# A nanobody against an ArnR1-like winged helix-turn-helix protein

The target was an ArnR1-like winged helix-turn-helix domain-containing protein from the TACK group.

Target sequence, possibly a single domain of the protein: MSVLMDAHLRILRRLERAGPEGVVASELIPDRVAREFVLKYLASKGLIVRRRKFRGERVFITTKGLVLLRDYGDGVT

Starting nanobody, numbered sequentially along the chain: EVQLVESGGGLVQAGGSLGLSCSASGLTSSLLYMGWYRQAPGKQREFVARIYVTGRTFYADTVKGRFTISRDNAKNTVYLQMNSLKPEDTAVYYCSSKGAGEPPYWGQGTLVTVSS

The predicted pose of the binder on its target:
Amino acid sequence: MSVLMDAHLRILRRLERAGPEGVVASELIPDRVAREFVLKYLASKGLIVRRRKFRGERVFITTKGLVLLRDYGDGVT
Amino acid sequence: EVQLVESGGGLVQAGGSLGLSCSASGLTSSLLYMGWYRQAPGKQREFVARIYVTGRTFYADTVKGRFTISRDNAKNTVYLQMNSLKPEDTAVYYCSSKGAGEPPYWGQGTLVTVSS
Repeated sequence: MSVLMDAHLRILRRLERAGPEGVVASELIPDRVAREFVLKYLASKGLIVRRRKFRGERVFITTKGLVLLRDYGDGVT
Repeated sequence: EVQLVESGGGLVQAGGSLGLSCSASGLTSSLLYMGWYRQAPGKQREFVARIYVTGRTFYADTVKGRFTISRDNAKNTVYLQMNSLKPEDTAVYYCSSKGAGEPPYWGQGTLVTVSS
């Protein structure tokens, strides 16, 4: 059973708000070490998709990520 | 091949209302969302509204409280109800959809003209 921290949910919420263009990975998590650790985890759970671009990486939420937010979604208020 | 077809555009007076629809066909997998963008002459295309497969909706600040997006899941059709229209809402409205990490699909657009 996977455990999601509040920071993970905030990242998913930001991706949901950003929509089809996604978010540049460095804007999402500025610290390189933390960014790789967190994004690798979220991708391993199927919650995001990572796409490498010329000037960096963009991150997109998946349907699984959206469903997870719906199920946990009210917990951050 | 995914095809998005918009309808409902036209001429309307300021303060009036207009409903747009967009039907998707040719789908090979579930779409993540459906949504609307608009482009006025000489301006960049801008986000208007989006509805995710979960039913969650998002709106541009410039249309909140005036526009409502909704979806008929059985028909793969999205609707945009536009109320309290302003001349500034004049634009070509495009339907859009995509899966995660894929390029978006776009319709051909439908013109909405709001006159005083």

All structures and effects on binding described here were predicted by computation, not measured.

## Round 1: F58→L

Once F58→L was in the binder's sequence, predicted affinity was essentially unchanged. In CDR2, the phenylalanine ring had rested against target E16 and R17, whereas the smaller leucine found no lasting contact. Nearby, binder R50 traded a backbone hydrogen bond with target R17 for one with A18, binder T54 reached target R70, and both Y33 and R50 of the binder left target P20. These shifts may have roughly balanced out. The starting design remained the baseline.

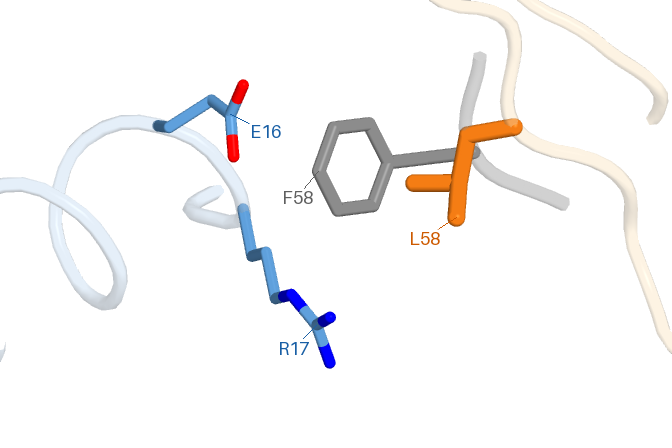
F58→L beside target E16 and R17, with the old side chain in gray, the new one in orange and target residues in blue. The close-ups each come from a single predicted structure, whose polar contacts are dashed; the description keeps to bonds found in a majority of the models.

## Round 2: R56→N

Compared with the baseline, the binder carrying R56→N showed no real change in predicted affinity. This CDR2 arginine had lain against target E16 and formed a salt bridge with it. Asparagine offered a hydrogen bond to the same glutamate, which suggested that a neutral polar partner could serve about as well as a charged one. The baseline kept R56.

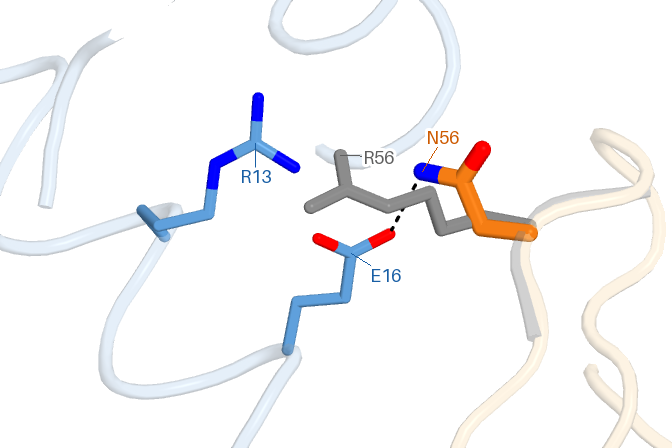
R56→N shown with target R13 and E16.

## Round 3: L32→Q

The binder was modified by L32→Q, and its predicted affinity rose. The CDR1 leucine had made nonpolar contact with target T62 and L66. Glutamine gave up T62 but stayed against L66 and added a hydrogen bond to the backbone of target I61, while binder T54 gained contact with target R70. Glutamine probably suited the site because its carbon stem could cover a hydrophobic neighbor while its amide reached a polar backbone group. Q32 entered the baseline.

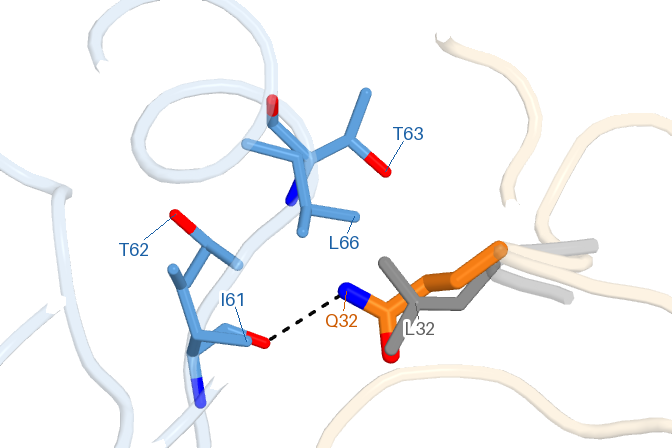
L32→Q shown with target I61, T62, T63 and L66.

## Round 4: R50→N

With R50→N in place, predicted affinity was much lower. From CDR2, arginine had hydrogen-bonded to the backbone of target E16 and R17, at the end of a helix, and had lain across G19 and P20 in the following loop. Asparagine maintained none of these contacts, and binder T54 lost target R70. The amide could form hydrogen bonds in principle, but it was probably too short to reach these partners. R50 was retained.

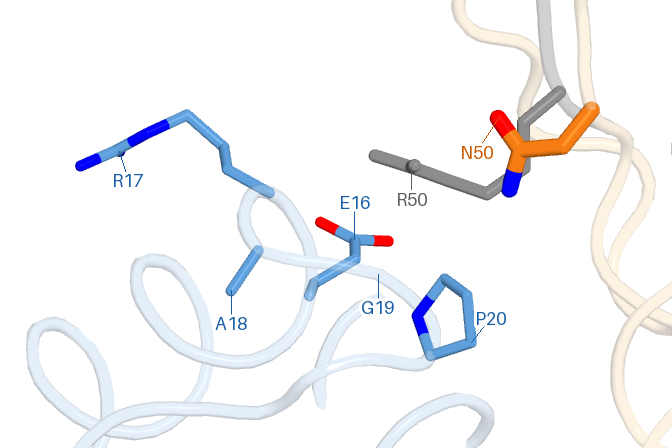
R50→N beside the target segment from E16 to P20.

## Round 5: T54→D

Relative to the baseline, the binder carrying T54→D showed a large predicted loss of affinity. The CDR2 threonine had nestled against L66, V67 and R70 on a target helix. The variant could not be placed on the target with confidence, so its contacts were uncertain. Bringing a carboxylate against leucine and valine would plausibly cost more in lost hydration than the nearby arginine could repay. The edit was dropped.

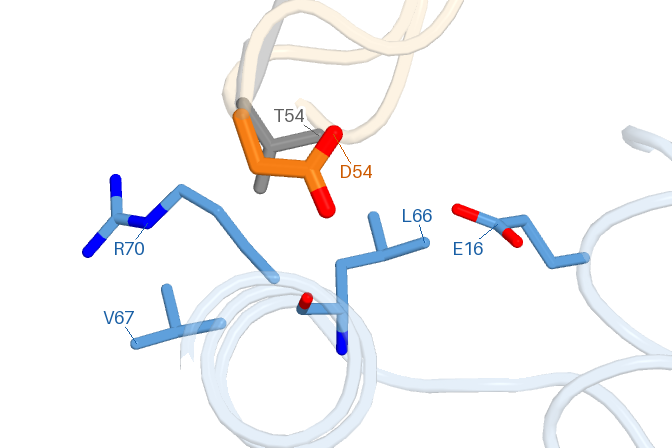
T54→D, laid onto the earlier design's pose, with target E16, L66, V67 and R70.

## Round 6: T54→I

The edit T54→I was introduced, and predicted affinity fell sharply. Isoleucine touched the same target residues as threonine, L66, V67 and R70, but binder Q32 lost its contact with L66. That one loss did not readily explain so large a decline. Taken with the aspartate result, it suggested a site that preferred a small, uncharged side chain, with extra hydrophobic bulk perhaps disturbing the neighbors. T54 stayed.

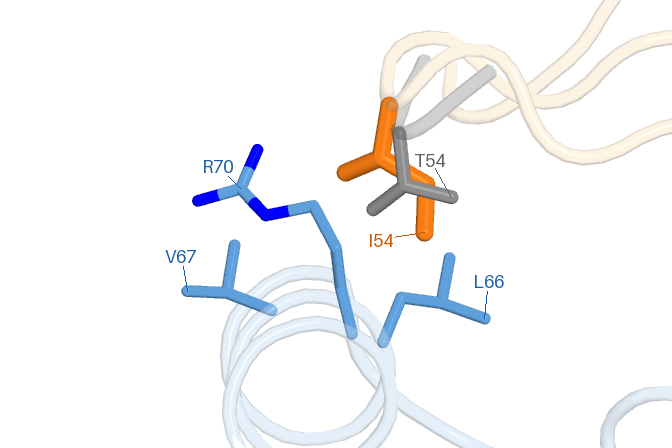
T54→I against target L66, V67 and R70.

## Round 7: R50→L

Once the binder contained R50→L, its predicted affinity was lower. Leucine only grazed target P20 and had no way to replace arginine's hydrogen bonds to the backbone of target E16 and R17. The decline was smaller than with asparagine, possibly because a little nonpolar contact survived. Both results pointed to a need for reach and hydrogen-bond donors, and the baseline kept its arginine.

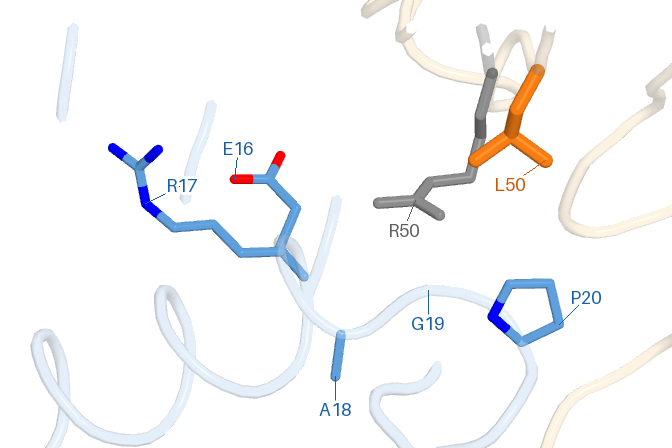
R50→L beside target E16, R17, A18, G19 and P20.

## Round 8: G101→S

Against the baseline, the binder carrying G101→S showed a loss of predicted affinity. This CDR3 glycine had only brushed target R51 and F60, and serine made no persistent contact. Elsewhere, binder R50 lost its hydrogen bond to the backbone of target E16. Glycine can adopt backbone angles that other residues find costly, so the substitution may have altered the loop and shifted the binder's seating. G101 was kept.

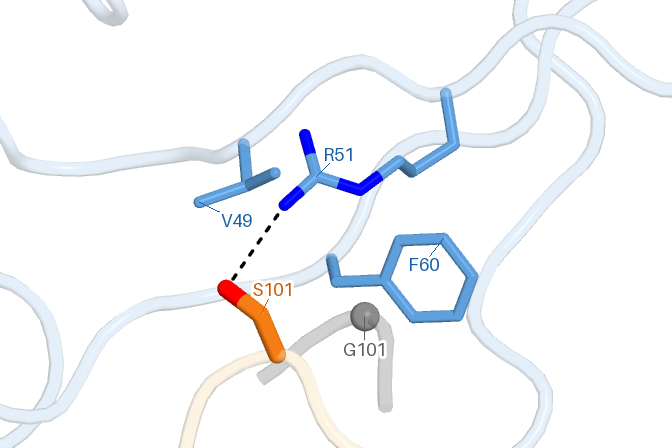
G101→S near target V49, R51 and F60.

## Round 9: Y33→W

The binder received Y33→W, and its predicted affinity fell. Tyrosine at this CDR1 position had leaned on target P20, a common pairing in which an aromatic face meets the proline ring. Tryptophan did the same, so its larger ring brought no new partner. The contacts did not account for the decline, and the baseline retained Y33.

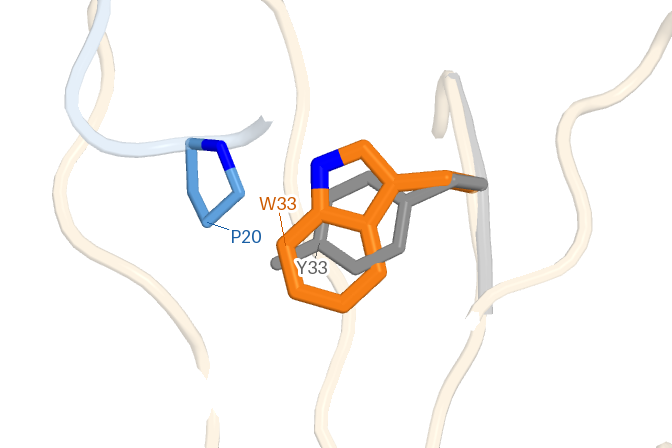
Y33→W beside target P20.

## Round 10: Y52→R

After Y52→R, predicted affinity was far lower. The CDR2 tyrosine had touched both E16 and L66 of the target, linking two helical segments, and had hydrogen-bonded to the E16 backbone. No reliable binding arrangement emerged for the arginine variant. Although a glutamate lay nearby, a flexible, charged chain was probably a poor substitute for a rigid ring next to a leucine. The edit was not carried forward.

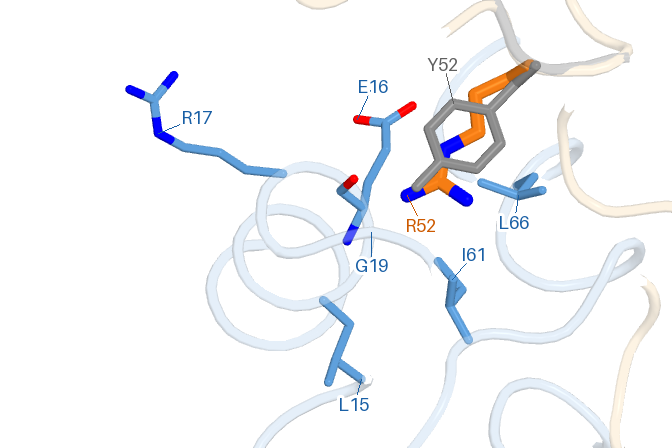
Y52→R, laid onto the earlier design's pose, with target L15, E16, R17, G19, I61 and L66.

## Round 11: F58→N

In comparison with the baseline, the binder carrying F58→N showed a steep drop in predicted affinity. Phenylalanine had covered target E16 and R17, but the asparagine variant's position on the target was too uncertain to assign contacts. Leucine had been tolerated in the starting design without steady contact, so loss of the ring alone was an incomplete explanation. The position may have needed some hydrophobic bulk, which a small amide could not supply. F58 remained in the baseline.

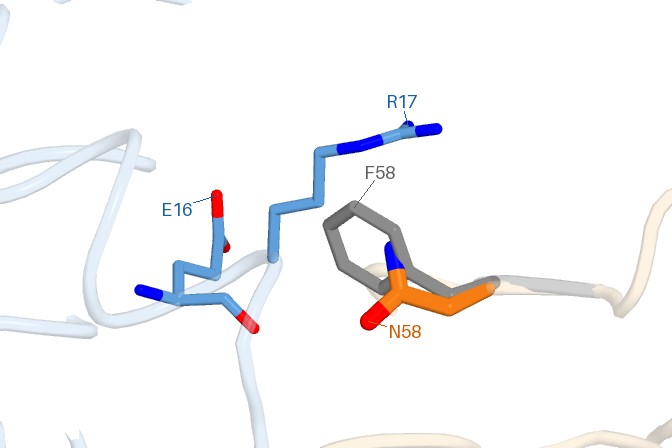
F58→N, laid onto the earlier design's pose, with target E16 and R17.

## Round 12: F58→Y

The binder was altered by F58→Y, and its predicted affinity rose. Tyrosine preserved phenylalanine's contact with target E16 and R17 and added a hydrogen bond to E16. The gain probably came from keeping the ring against the carbon stems of these charged residues while offering a hydroxyl to the glutamate. Y58 joined Q32 in the baseline.

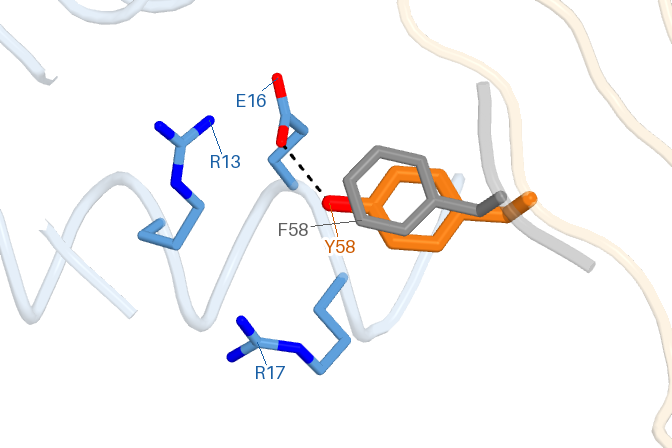
F58→Y shown with target R13, E16 and R17.

## Round 13: R50→Y

Once R50→Y was in the sequence, predicted affinity was much lower. Like arginine, tyrosine hydrogen-bonded to the backbone of target E16 and R17 and touched P20, and it added both a backbone bond and close contact with G19. However, binder T54 lost target R70, and binder A100 lost target T62.

The richer local contacts thus gave no warning of the outcome. The rigid ring may have been accommodated at the expense of the wider interface, or arginine's positive charge, absent from all three replacements, may have been valuable near the backbone carbonyls at the helix end. R50 was retained.

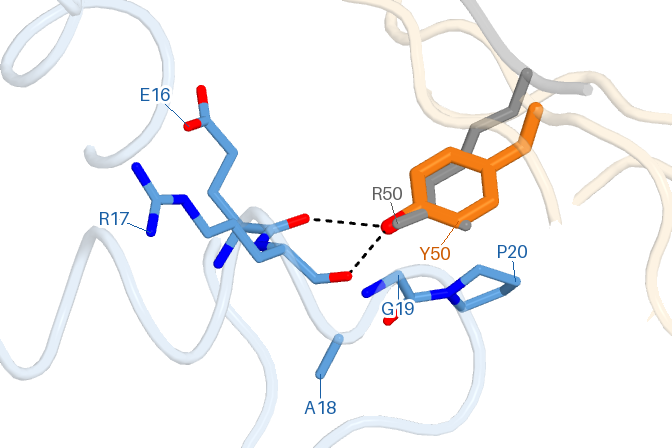
R50→Y beside the target stretch from E16 to P20.

## Round 14: Y52→S

Set against the baseline, the binder carrying Y52→S showed a large loss of predicted affinity. Serine scarcely reached target L66 and lost tyrosine's packing and backbone hydrogen bond at target E16. Binder R50 also lost its bond to that backbone, while binder Y58 exchanged its bond to the E16 side chain for one to the backbone. Binder Y33 gained contact with target G19, evidently without compensating. A hydroxyl seemed of little use without the ring to position it and fill the space, and Y52 stayed.

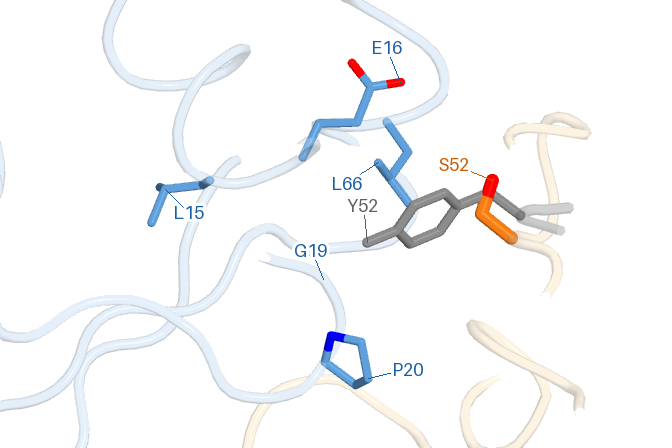
Y52→S shown with target L15, E16, G19, P20 and L66.

## Round 15: Y52→I

The edit Y52→I was made, and predicted affinity fell steeply. Isoleucine kept tyrosine's contact with target L66 but made none with E16. Binder R50 again lost its bond to the E16 backbone, and binder Y58 left target R17, although binder Y33 and V53 reached target G19 and T63, respectively. Together, the three substitutions suggested that tyrosine's ring and hydroxyl worked as a unit and helped to hold neighboring contacts in place. The baseline was unchanged.

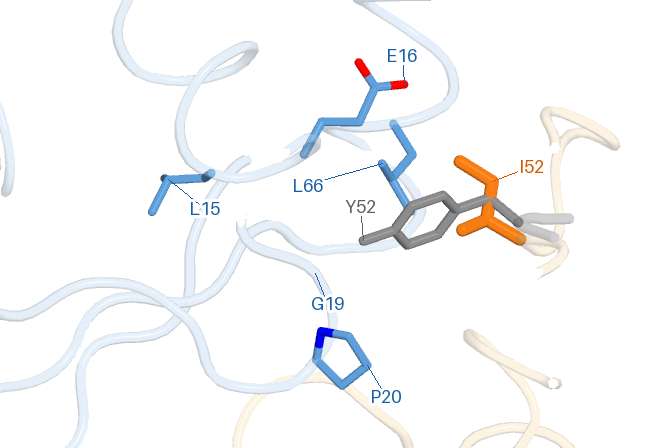
Y52→I shown with target L15, E16, G19, P20 and L66.

## Round 16: K98→G

With K98→G in the sequence, predicted affinity was higher. The CDR3 lysine had rested on target P20 and hydrogen-bonded to its backbone, whereas glycine made no stable contact. The contacts therefore did not explain the gain. Removing a long, charged side chain may have relieved crowding or allowed the loop to settle more comfortably. G98 was carried forward.

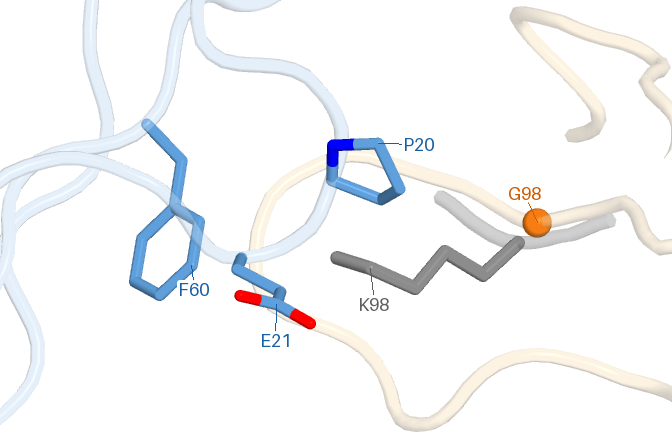
K98→G near target P20, E21 and F60.

## What the target wants from a binder

The best design combined L32→Q/F58→Y/K98→G. Its interface was modelled with confidence, and its predicted affinity was far above that of the starting nanobody.

Final sequence: EVQLVESGGGLVQAGGSLGLSCSASGLTSSLQYMGWYRQAPGKQREFVARIYVTGRTYYADTVKGRFTISRDNAKNTVYLQMNSLKPEDTAVYYCSSGGAGEPPYWGQGTLVTVSS

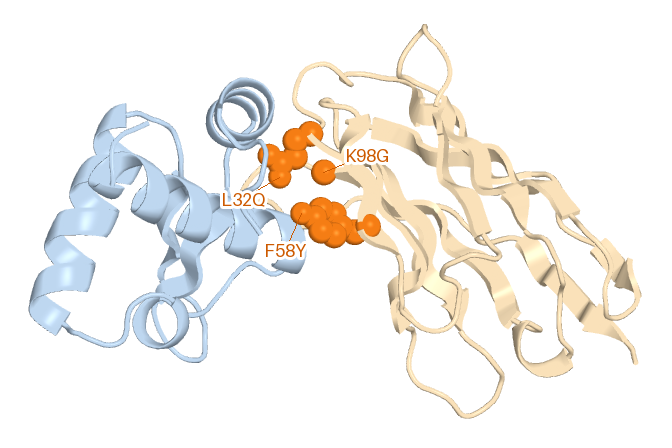
The whole final complex, with the target in pale blue, the binder in pale orange and the side chains that differ from the start as orange spheres.

The predictions favored a binder that joined two target patches, the helix end and loop from E16 to P20 and the surface from I61 to R70. CDR2 carried much of this interface. It did best with a long, charged hydrogen-bond donor, R50, at the backbone of target E16 and R17; a ring with a hydroxyl, Y52, between target E16 and L66; and a small, uncharged T54 against target L66, V67 and R70. Binder Y58 supplied both packing and a hydrogen bond at target E16, while binder position 56 accepted either arginine or asparagine as a partner for that glutamate.

In CDR1, the predictions favored Q32, which reached the target's I61 backbone while covering L66, and Y33 against target P20. In CDR3 they favored glycine at 98 and 101, with A100 touching target T62 and E102 forming a salt bridge with target R51 in the final model.

The predictions disfavored every tested replacement of binder R50, Y52 and T54, as well as a small amide at 58, a larger ring at 33 and serine at 101. The favored way to add a hydrogen bond was to do so while preserving key packing, since extra contacts at one position did not by themselves raise predicted affinity.